A minibinder against a MarR family regulator

The target is a MarR family DNA-binding transcriptional regulator from Bacillota, possibly a single domain of it. Every structure and binding change here comes from a computational prediction, not from observation.

Target sequence: MQGLLQRFFSLHRPLLSKLNELLGEYNLSYSLWQVILYLKNNQPSSLVDIANYYDIEKPSITRRVHRLEEGLIVKTISGKDRREKIIELTEIGEELYKVCRERITELENNVVRDISENDQISTFETLTKIQKNITNEKEI

Starting design: EKSKKELLKQAKGFINIIKIVLERKAKKGKLTSEEVSKFNKLYGRFQKMKSSIGSFSKKEIQDLADELESFLKEIAQ

Computed backbone of the complex, before any changes:
């Protein structure tokens, strides 16, 4: 059965593959990048906050954070409340974000090459409406 | 188990991160000649392995990747 959802999922896999290839140049993956991106926008943060934001199981976030700590990209901040591990980007993590953000922006520009601005705007608006329908409709 | 190509890619990943760190240290006036010399030695080994990968064992390539990772940890703090 072909439809909008099938078209979306068929786009997702090749895009993710290109992102993983790009990020692999820095020993990263898209899953590790998600943590870096979240922290850039929301640090300092708990692992629970990251897990909730992405709707991903906490053990998965814990493994990603551990790998980023091993790579000196993320550090734990010691606070007075030791019930939750609080993390932020290191100096290396901040610079790596900057470099990878530039590379991802280049990929984004290439992906939309030869697509008119009107089509890009229309697509963005349509996806926003679809997202709103998913979150605001009766449970699926 | 990683292939020789995968190990060499991992080593290149560490090199790319090390370059970022060394450039930042240079901008802050904290880059030492010892750090530059050590990086050049490691990078030279990487270039030889890249150009003649069949002449090196998995262990030799893994050792380079490990030394690059250790160097990164050293220069980071």
């Amino acid at each position: 059965m072909q439809g909008l959802l099938q078209r979306f999922f068929s786009l997702h896999r090749p895009l993710l593959s290109k992102l993983n290839e790009l990020l692999g140049e820095y020993n990263l993956s898209y899953s590790l990048w998600q943590v870096i991106l979240y922290l850039k926008n929301n640090q300092p943060s708990s692992l629970v906050d990251i897990a909730n934001y992405y709707d991903i199981e906490k053990p998965s976030i814990t493994r990603r954070v551990h790998r980023l700590e091993e790579g000196l990209i993320v550090k734990t901040i010691s606070g007075k409340d030791r019930r939750e591990k609080i993390i932020e980007l290191t100096e290396i993590g901040e610079e790596l974000y900057k470099v990878c953000r530039e590379r991802i922006t280049e990929l984004e520009n290439n992906v939309v090459r030869d697509i008119s601005e009107n089509d890009q705007i229309s697509t963005f608006e349509t996806l926003t409406k679809i997202q709103k329908n998913i979150t605001n409709e009766k449970e699926i | 188990e990683k292939s020789k190509k995968e190990l060499l890619k991992q080593a290149k990943g560490f090199i790319n991160i090390i370059k970022i760190v060394l450039e930042r240290k240079a901008k802050k006036g904290k880059l030492t000649s010892e750090e530059v010399s050590k990086f050049n030695k490691l990078y030279g080994r990487f270039q030889k392995m890249k150009s003649s990968i069949g002449s090196f064992s998995k262990k030799e390539i893994q050792d380079l990747a490990d030394e690059l990772e250790s160097f990164l940890k050293e220069i980071a703090q």

The 77-residue binder engages the target through helices 1 and 3. On helix 1, Q10 makes a backbone hydrogen bond to target N27, and N16 hydrogen-bonds to the backbone of target E25. N16, I17 and I20 gather around target Y26, with I20 also reaching target V99. V21 rests on target I92, and R24 forms a salt bridge with target E91 while lying against target E95. On helix 3, K73 meets target L72 and A76 meets target I92. This design is the first lead. Residues not marked as the target's belong to the binder.

Step 1. K9N/I17N/R24K. K9 grazes target G24 and N27, I17 lies against target Y26, and R24 pairs with target E91. Predicted affinity decreases sharply, and no reliable bound arrangement emerges. A polar amide is a poor substitute for isoleucine beside an aromatic ring, making I17N a plausible cause. The starting design remains the current lead.

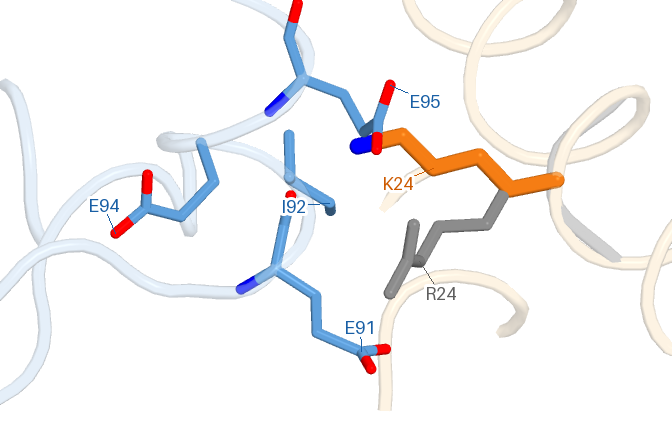
R24K overlaid on the earlier pose near target E91 and E95, with the old side chain gray, the new one orange and target residues blue. Throughout, dashed lines are the polar contacts of just the one model drawn; the discussion ignores those that don't recur across predictions.

Step 2. I18T/R24K/L72A. I18 has no lasting target contact, R24 bridges to target E91, and L72 brushes target L72 and I92. Predicted binding is weaker, so the lead is unchanged. K24 touches both target glutamates but bridges to E95 instead, while T18 and A72 make no stable contact. Losing the leucine's nonpolar surface may contribute.

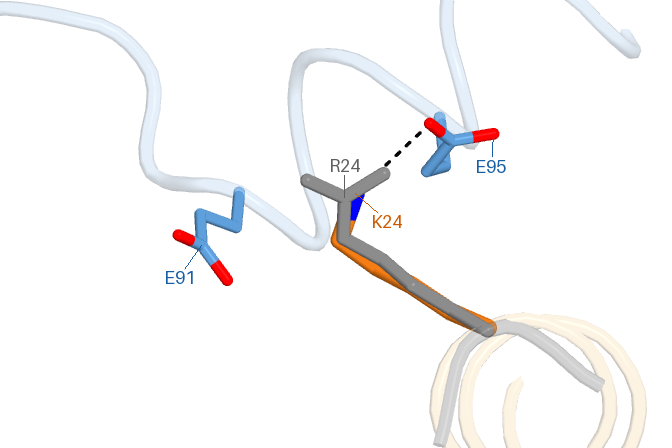
R24K beside target E91 and E95.

Step 3. I17A/V21I/K28R/K73Y. I17, V21 and K73 rest on target Y26, I92 and L72 respectively, and K28 skims target E91. The combination is predicted to be severely damaging and is dropped. The model finds no dependable pose; alanine at 17 may leave a gap beside target Y26.

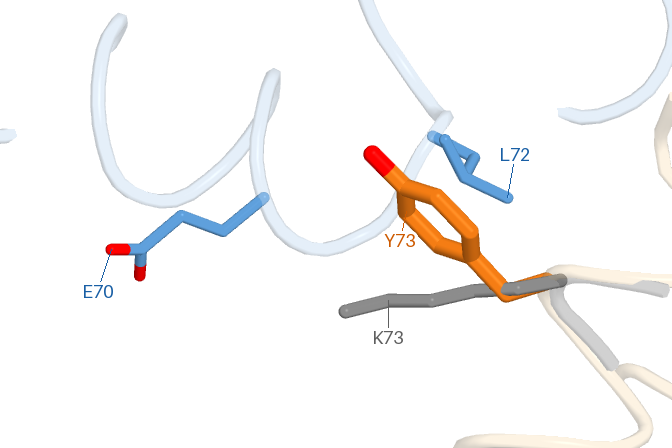
K73Y overlaid on the earlier pose near target E70 and L72.

Step 4. R24K/S37A/E69K. R24 pairs with target E91, S37 is off the interface, and E69 just reaches target E70. Predicted affinity increases greatly, and this becomes the current lead. K69 hydrogen-bonds to the backbone of target E70 and lies along target L72. K24 bridges target E91 and E95, despite the like charge of target K98 nearby. I17 gains target L96 and L72 settles against target L72 and I92, while V21 loses target I92. Since R24K also appears in both weaker variants above where position 69 is untouched, relieving repulsion from target E70 is an attractive explanation, though not an isolated one.

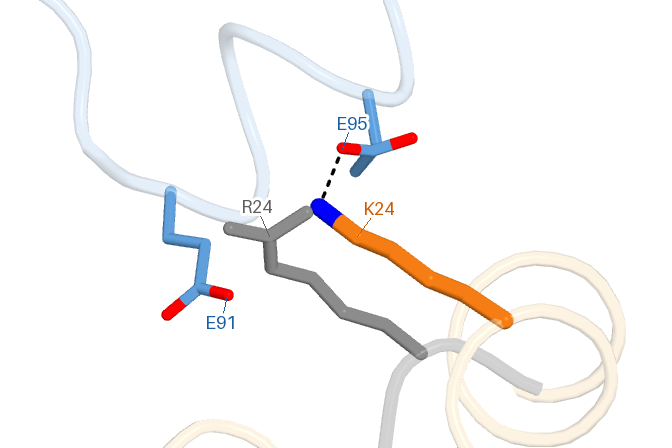
R24K with target E91 and E95.

Step 5. G13S/I20A/K69R. G13 sits lightly against target E25, Y26 and N27, I20 covers target Y26 and V99, and K69 bonds to the backbone of target E70. These mutations are predicted to weaken binding greatly, and the lead stands. No trustworthy pose results. Alanine probably cannot fill the hydrophobic space that I20 occupies.

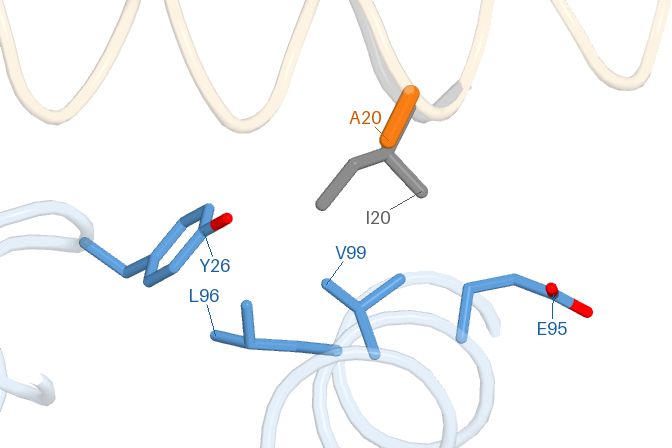
I20A overlaid on the earlier pose near target Y26, L96 and V99.

Step 6. G13P/F14R/L72M. G13 and F14 both skim target N27, and L72 nestles against target L72 and I92. Predicted binding is far weaker, with no well-defined complex, so none is kept. Proline lacks the backbone NH a helix needs and may distort helix 1 where it passes the target.

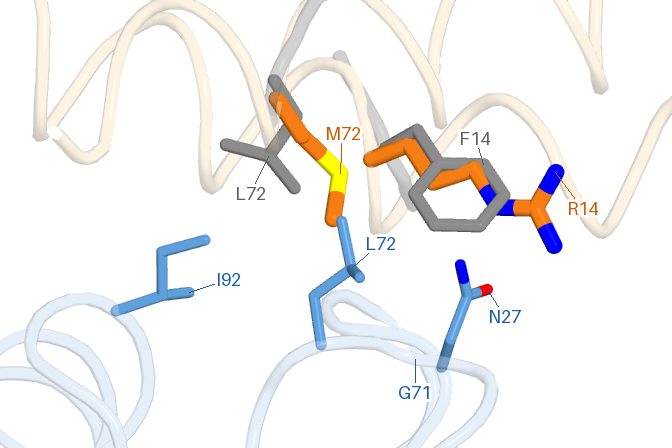
L72M and F14R overlaid on the earlier pose near target N27, G71, L72 and I92.

Step 7. K9N/K12R/V21M/K28E. K9 grazes target G24 and N27, K12 grazes target E25, and V21 and K28 have no persistent contact. The set is predicted to be advantageous and becomes the current lead. M21 spreads across target E91, I92 and E95, and I20 gains target E95 as K24 loses its salt bridge there. N9 and R12 touch only lightly, and E28 stays clear. Methionine's longer reach is the likeliest benefit, although the mutations are not separated.

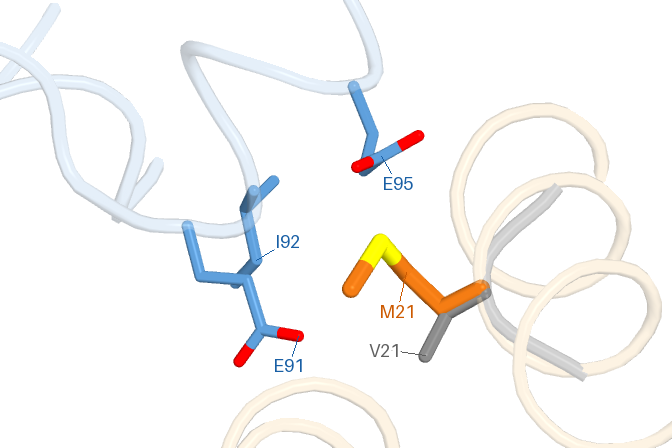
V21M beside target E91, I92 and E95.

Step 8. N16S/L72V/K73Y. N16 bonds to the backbone of target E25 and touches target Y26, L72 contacts target L72 and I92, and K73 brushes target L72. Predicted affinity decreases steeply; the lead holds. S16 preserves the asparagine's contacts and Y73 leans on target L72, but V72 loses target I92, and I17 leaves target Y26 and L96. New contacts, including a salt bridge from K2 to target E70, apparently cannot replace this hydrophobic packing.

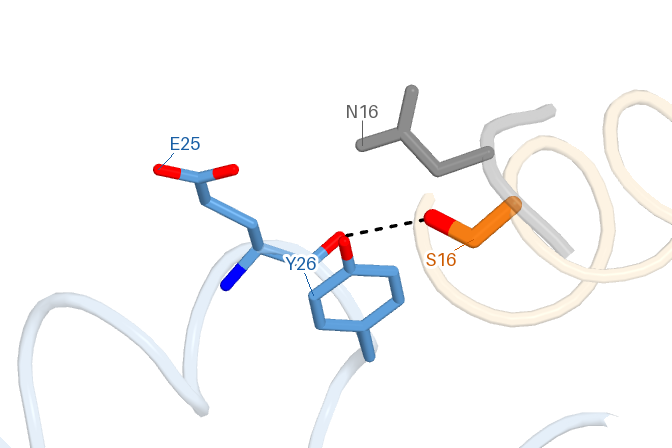
N16S beside target E25 and Y26.

Step 9. I18S/F46Y/I53L. These residues lie in helix 1, helix 2 and a loop, none in sustained contact with the target. Predicted binding is stronger, and this is now the current lead. The replacements also stay off the interface, yet F14 gains target G71 and I20 gains target L96, while Q10 loses its bond to target N27. Direct contacts of the mutated residues do not explain the result; the helices may sit slightly differently.

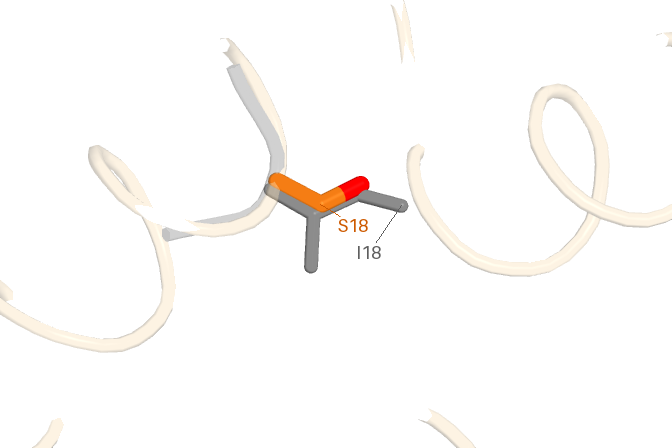
I18S, with no target residue close enough to draw.

Step 10. I17Y/K69D/A76F. I17 lies against target Y26 and L96, K69 bonds to the backbone of target E70, and A76 rests on target I92. The change is predicted to be highly damaging and is discarded. Y17 hydrogen-bonds to the backbone of target Y26 and adds target I73 and I92, but D69 loses the lysine's bond, F76 leaves target I92, and I20 loses target L96. The rings may be too bulky, and aspartate probably repels target E70.

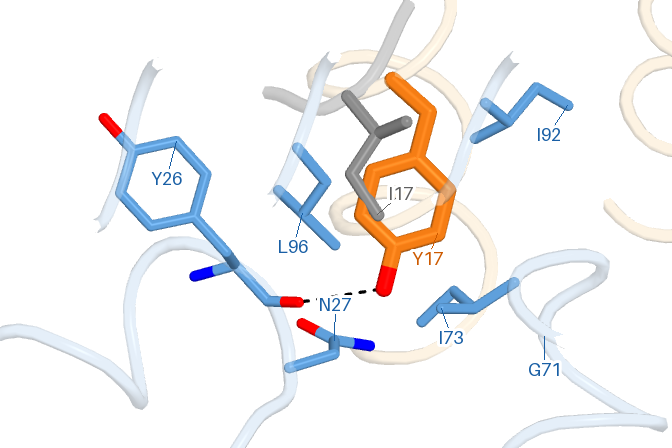
I17Y among target Y26, I73, I92 and L96.

Step 11. I17N/E23K/M49I/K73E. I17 contacts target Y26 and L96, K73 skims target L72, and E23 and M49 have no regular partner. Predicted affinity decreases greatly, leaving the lead in place. N17 touches only target I92, N16 loses target Y26, and K69 loses its hydrogen bond. E73 meets target L72, and N9 and R12 bond to target N27, but these gains seem outweighed by placing a polar residue in a nonpolar site.

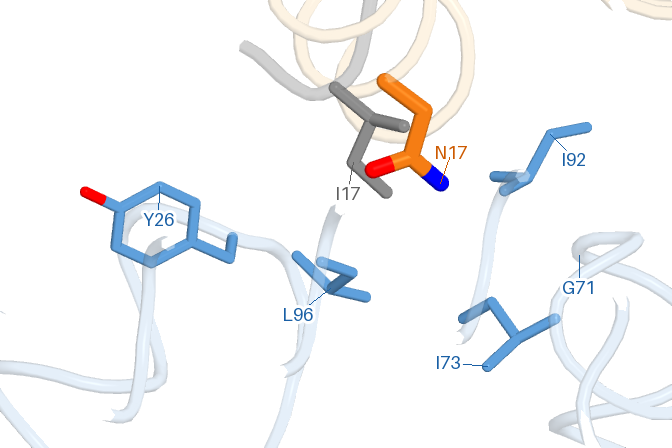
I17N near target Y26, I92 and L96.

Step 12. R12Y/M21S/L72F. In the current lead R12 bonds to the backbone of target G24, M21 spans target E91, I92 and E95, and L72 meets target L72 and I92. Predicted binding is much weaker, and the variant is set aside. Its placement is uncertain. Serine probably lacks methionine's reach, and phenylalanine may not fit the leucine's space.

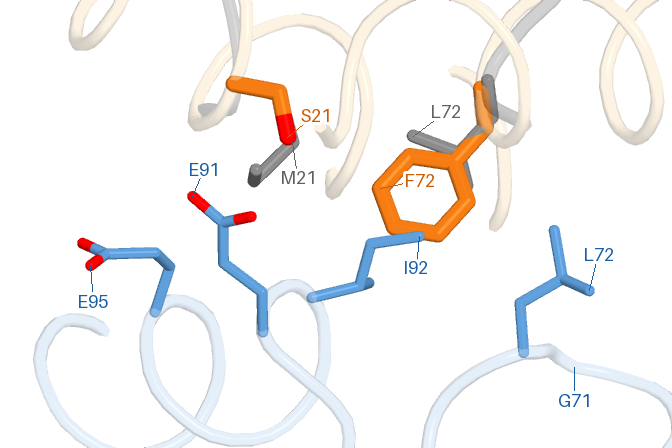
L72F and M21S overlaid on the earlier pose near target L72, E91, I92 and E95.

Step 13. Q10S/N16H/I20M. Q10 brushes target N27, N16 engages target E25 and Y26, and I20 contacts target Y26, E95, L96 and V99. Together these are predicted to weaken binding substantially, so the lead stays. S10 makes a backbone bond to target N27 and H16 retains the bond to target E25, but M20 misses target Y26 and I17 loses target L96. Isoleucine's branched shape may matter as much as its hydrophobicity.

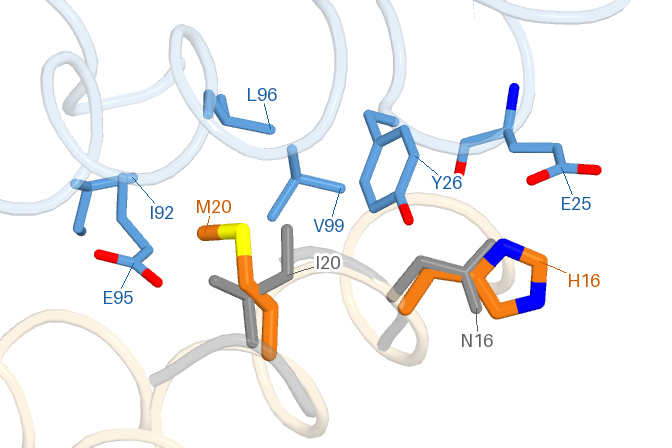
I20M and N16H near target E25, Y26, L96 and V99.

Step 14. N9L/I17Y/A76K. N9 grazes target N27, I17 sits against target Y26 and L96, and A76 against target I92. A large decrease in affinity is predicted, and nothing carries forward. No convincing pose appears. As in step 10, positions 17 and 76 grow together, so crowding at either is possible.

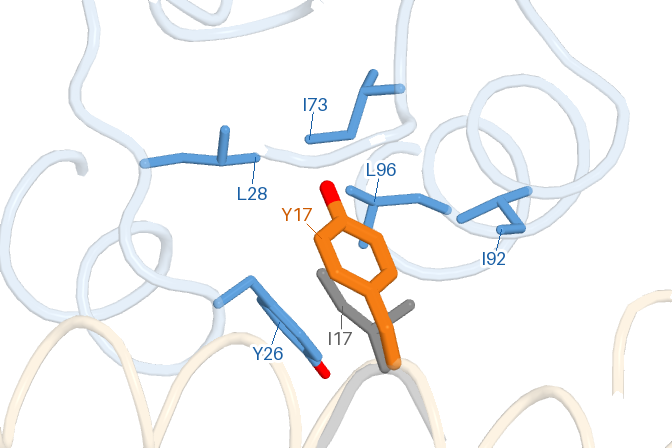
I17Y overlaid on the earlier pose near target Y26, I92 and L96.

Step 15. N9I/N16K/M21K. N9 skims target N27, N16 bonds to the backbone of target E25, and M21 covers target I92 and neighboring glutamates. The trio is predicted to be very damaging and is not retained. The complex is poorly defined. Despite the nearby acids, lysine may pay a price for burying its charge against target Y26 or I92.

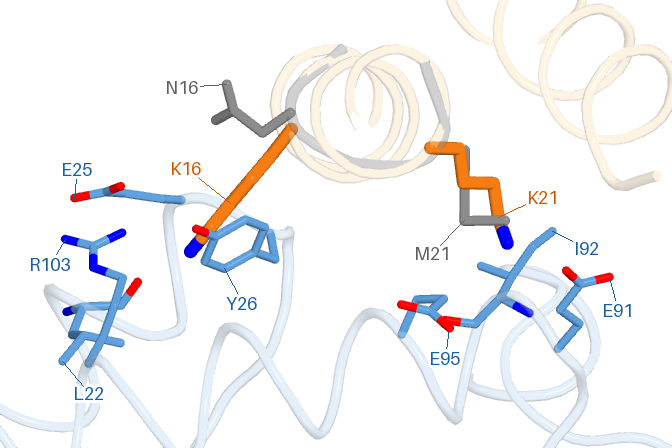
M21K and N16K overlaid on the earlier pose near target E25, Y26, E91, I92 and E95.

Step 16. N9A/I20Y/K69R. N9 brushes target N27, I20 fills the space by target Y26, E95, L96 and V99, and K69 engages target E70 and L72. Predicted binding is far weaker; the lead is unchanged. A9 and R69 reproduce the old contacts. Y20 hydrogen-bonds to target E95 but loses target Y26 and L96, while I17 leaves target Y26 and M21 leaves target E91 and I92. The larger ring probably disrupts the cluster, even though K2 and K24 gain salt bridges.

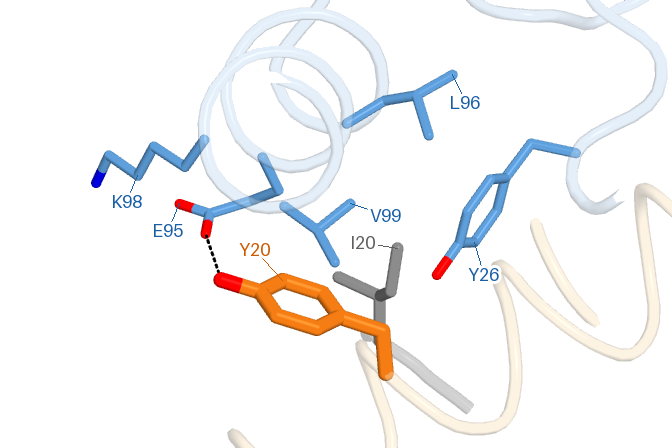
I20Y near target Y26, E95, L96 and V99.

Step 17. N9A/G13P/N16R. N9 and G13 lightly touch target N27, and N16 engages target E25 and Y26. Predicted affinity decreases markedly, and the variant is dropped. A9 loses contact and P13 presses on target N27. R16 keeps the backbone bond but loses target Y26, as F14 and I17 lose their packing. Proline or the long arginine may displace helix 1.

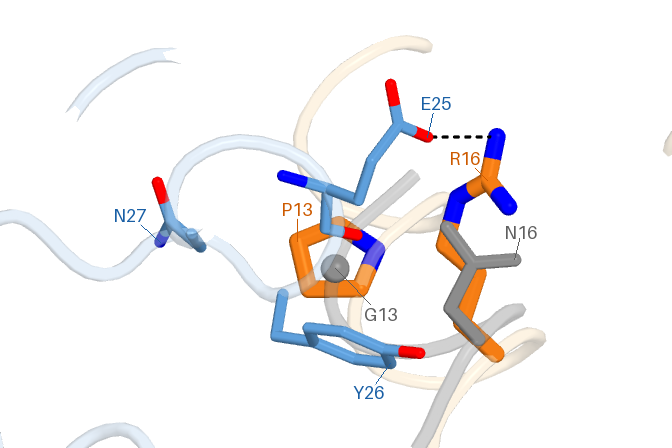
N16R and G13P beside target E25, Y26 and N27.

Step 18. R12K/N16R/M21L/L72S. R12 and N16 bond to the backbones of target G24 and E25, while M21 and L72 both contact target I92. These mutations are predicted to weaken binding severely, so the lead remains. Without a credible pose the cause is unclear, though serine at 72 would remove nonpolar cover.

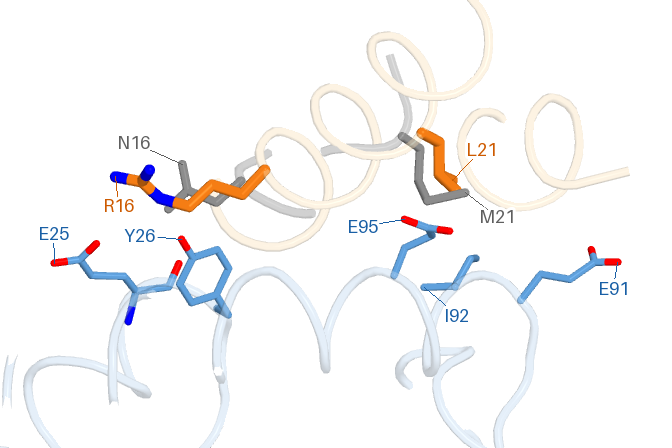
N16R and M21L overlaid on the earlier pose near target E25, Y26 and I92.

Step 19. R12K/K69S/L72V/A76L. R12 and K69 bond to the backbones of target G24 and E70, and L72 and A76 meet target I92. Predicted binding is much weaker, and the lead is kept. Both bonds disappear, with K12 lying against target E25 instead. V72 loses target I92, while L76 touches target E91 and I92. I17 loses its packing and I20 loses target L96, suggesting that changes on helix 3 can unsettle helix 1.

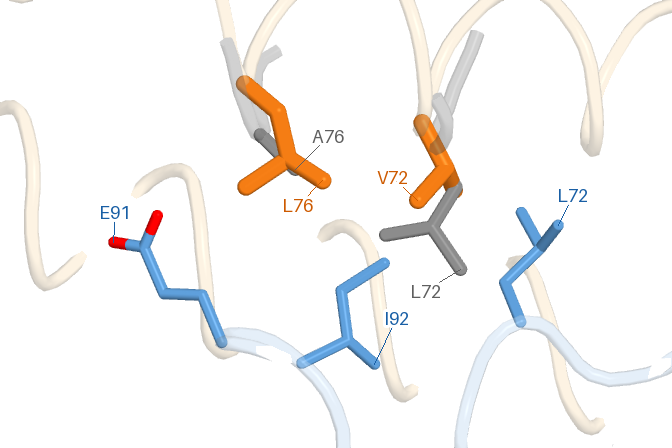
L72V and A76L near target L72, E91 and I92.

The best design is the step 9 lead, combining the mutations of steps 4, 7 and 9. Its interface is confidently modelled, and its predicted binding is far stronger than the starting design's.

Final design: EKSKKELLNQARGFINISKIMLEKKAKEGKLTSEEVAKFNKLYGRYQKMKSSLGSFSKKEIQDLADELKSFLKEIAQ

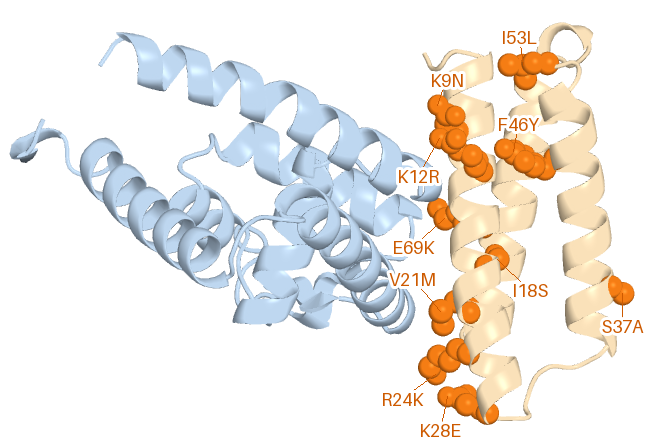
The final complex, with the target pale blue, the binder pale orange and side chains that differ from the start as orange spheres.

The predictions favor close hydrophobic packing on target Y26, L72, I92, L96 and V99. Isoleucines at binder positions 17 and 20 form the center, supported by a long, uncharged methionine at 21, leucine at 72, a small alanine at 76 and F14 against target G71. Around the edge, they favor R12, N16 and K69 bonding to the backbones of target G24, E25 and E70, and K24 pairing with target E91.

They disfavor smaller, polar or aromatic replacements at 17, 20 and 72, even methionine at 20 or 72, bulk at 13 and 76, and acid at 69. New polar contacts do not rescue variants that lose the central packing. Because every step changes several residues, these preferences are inferences from combinations.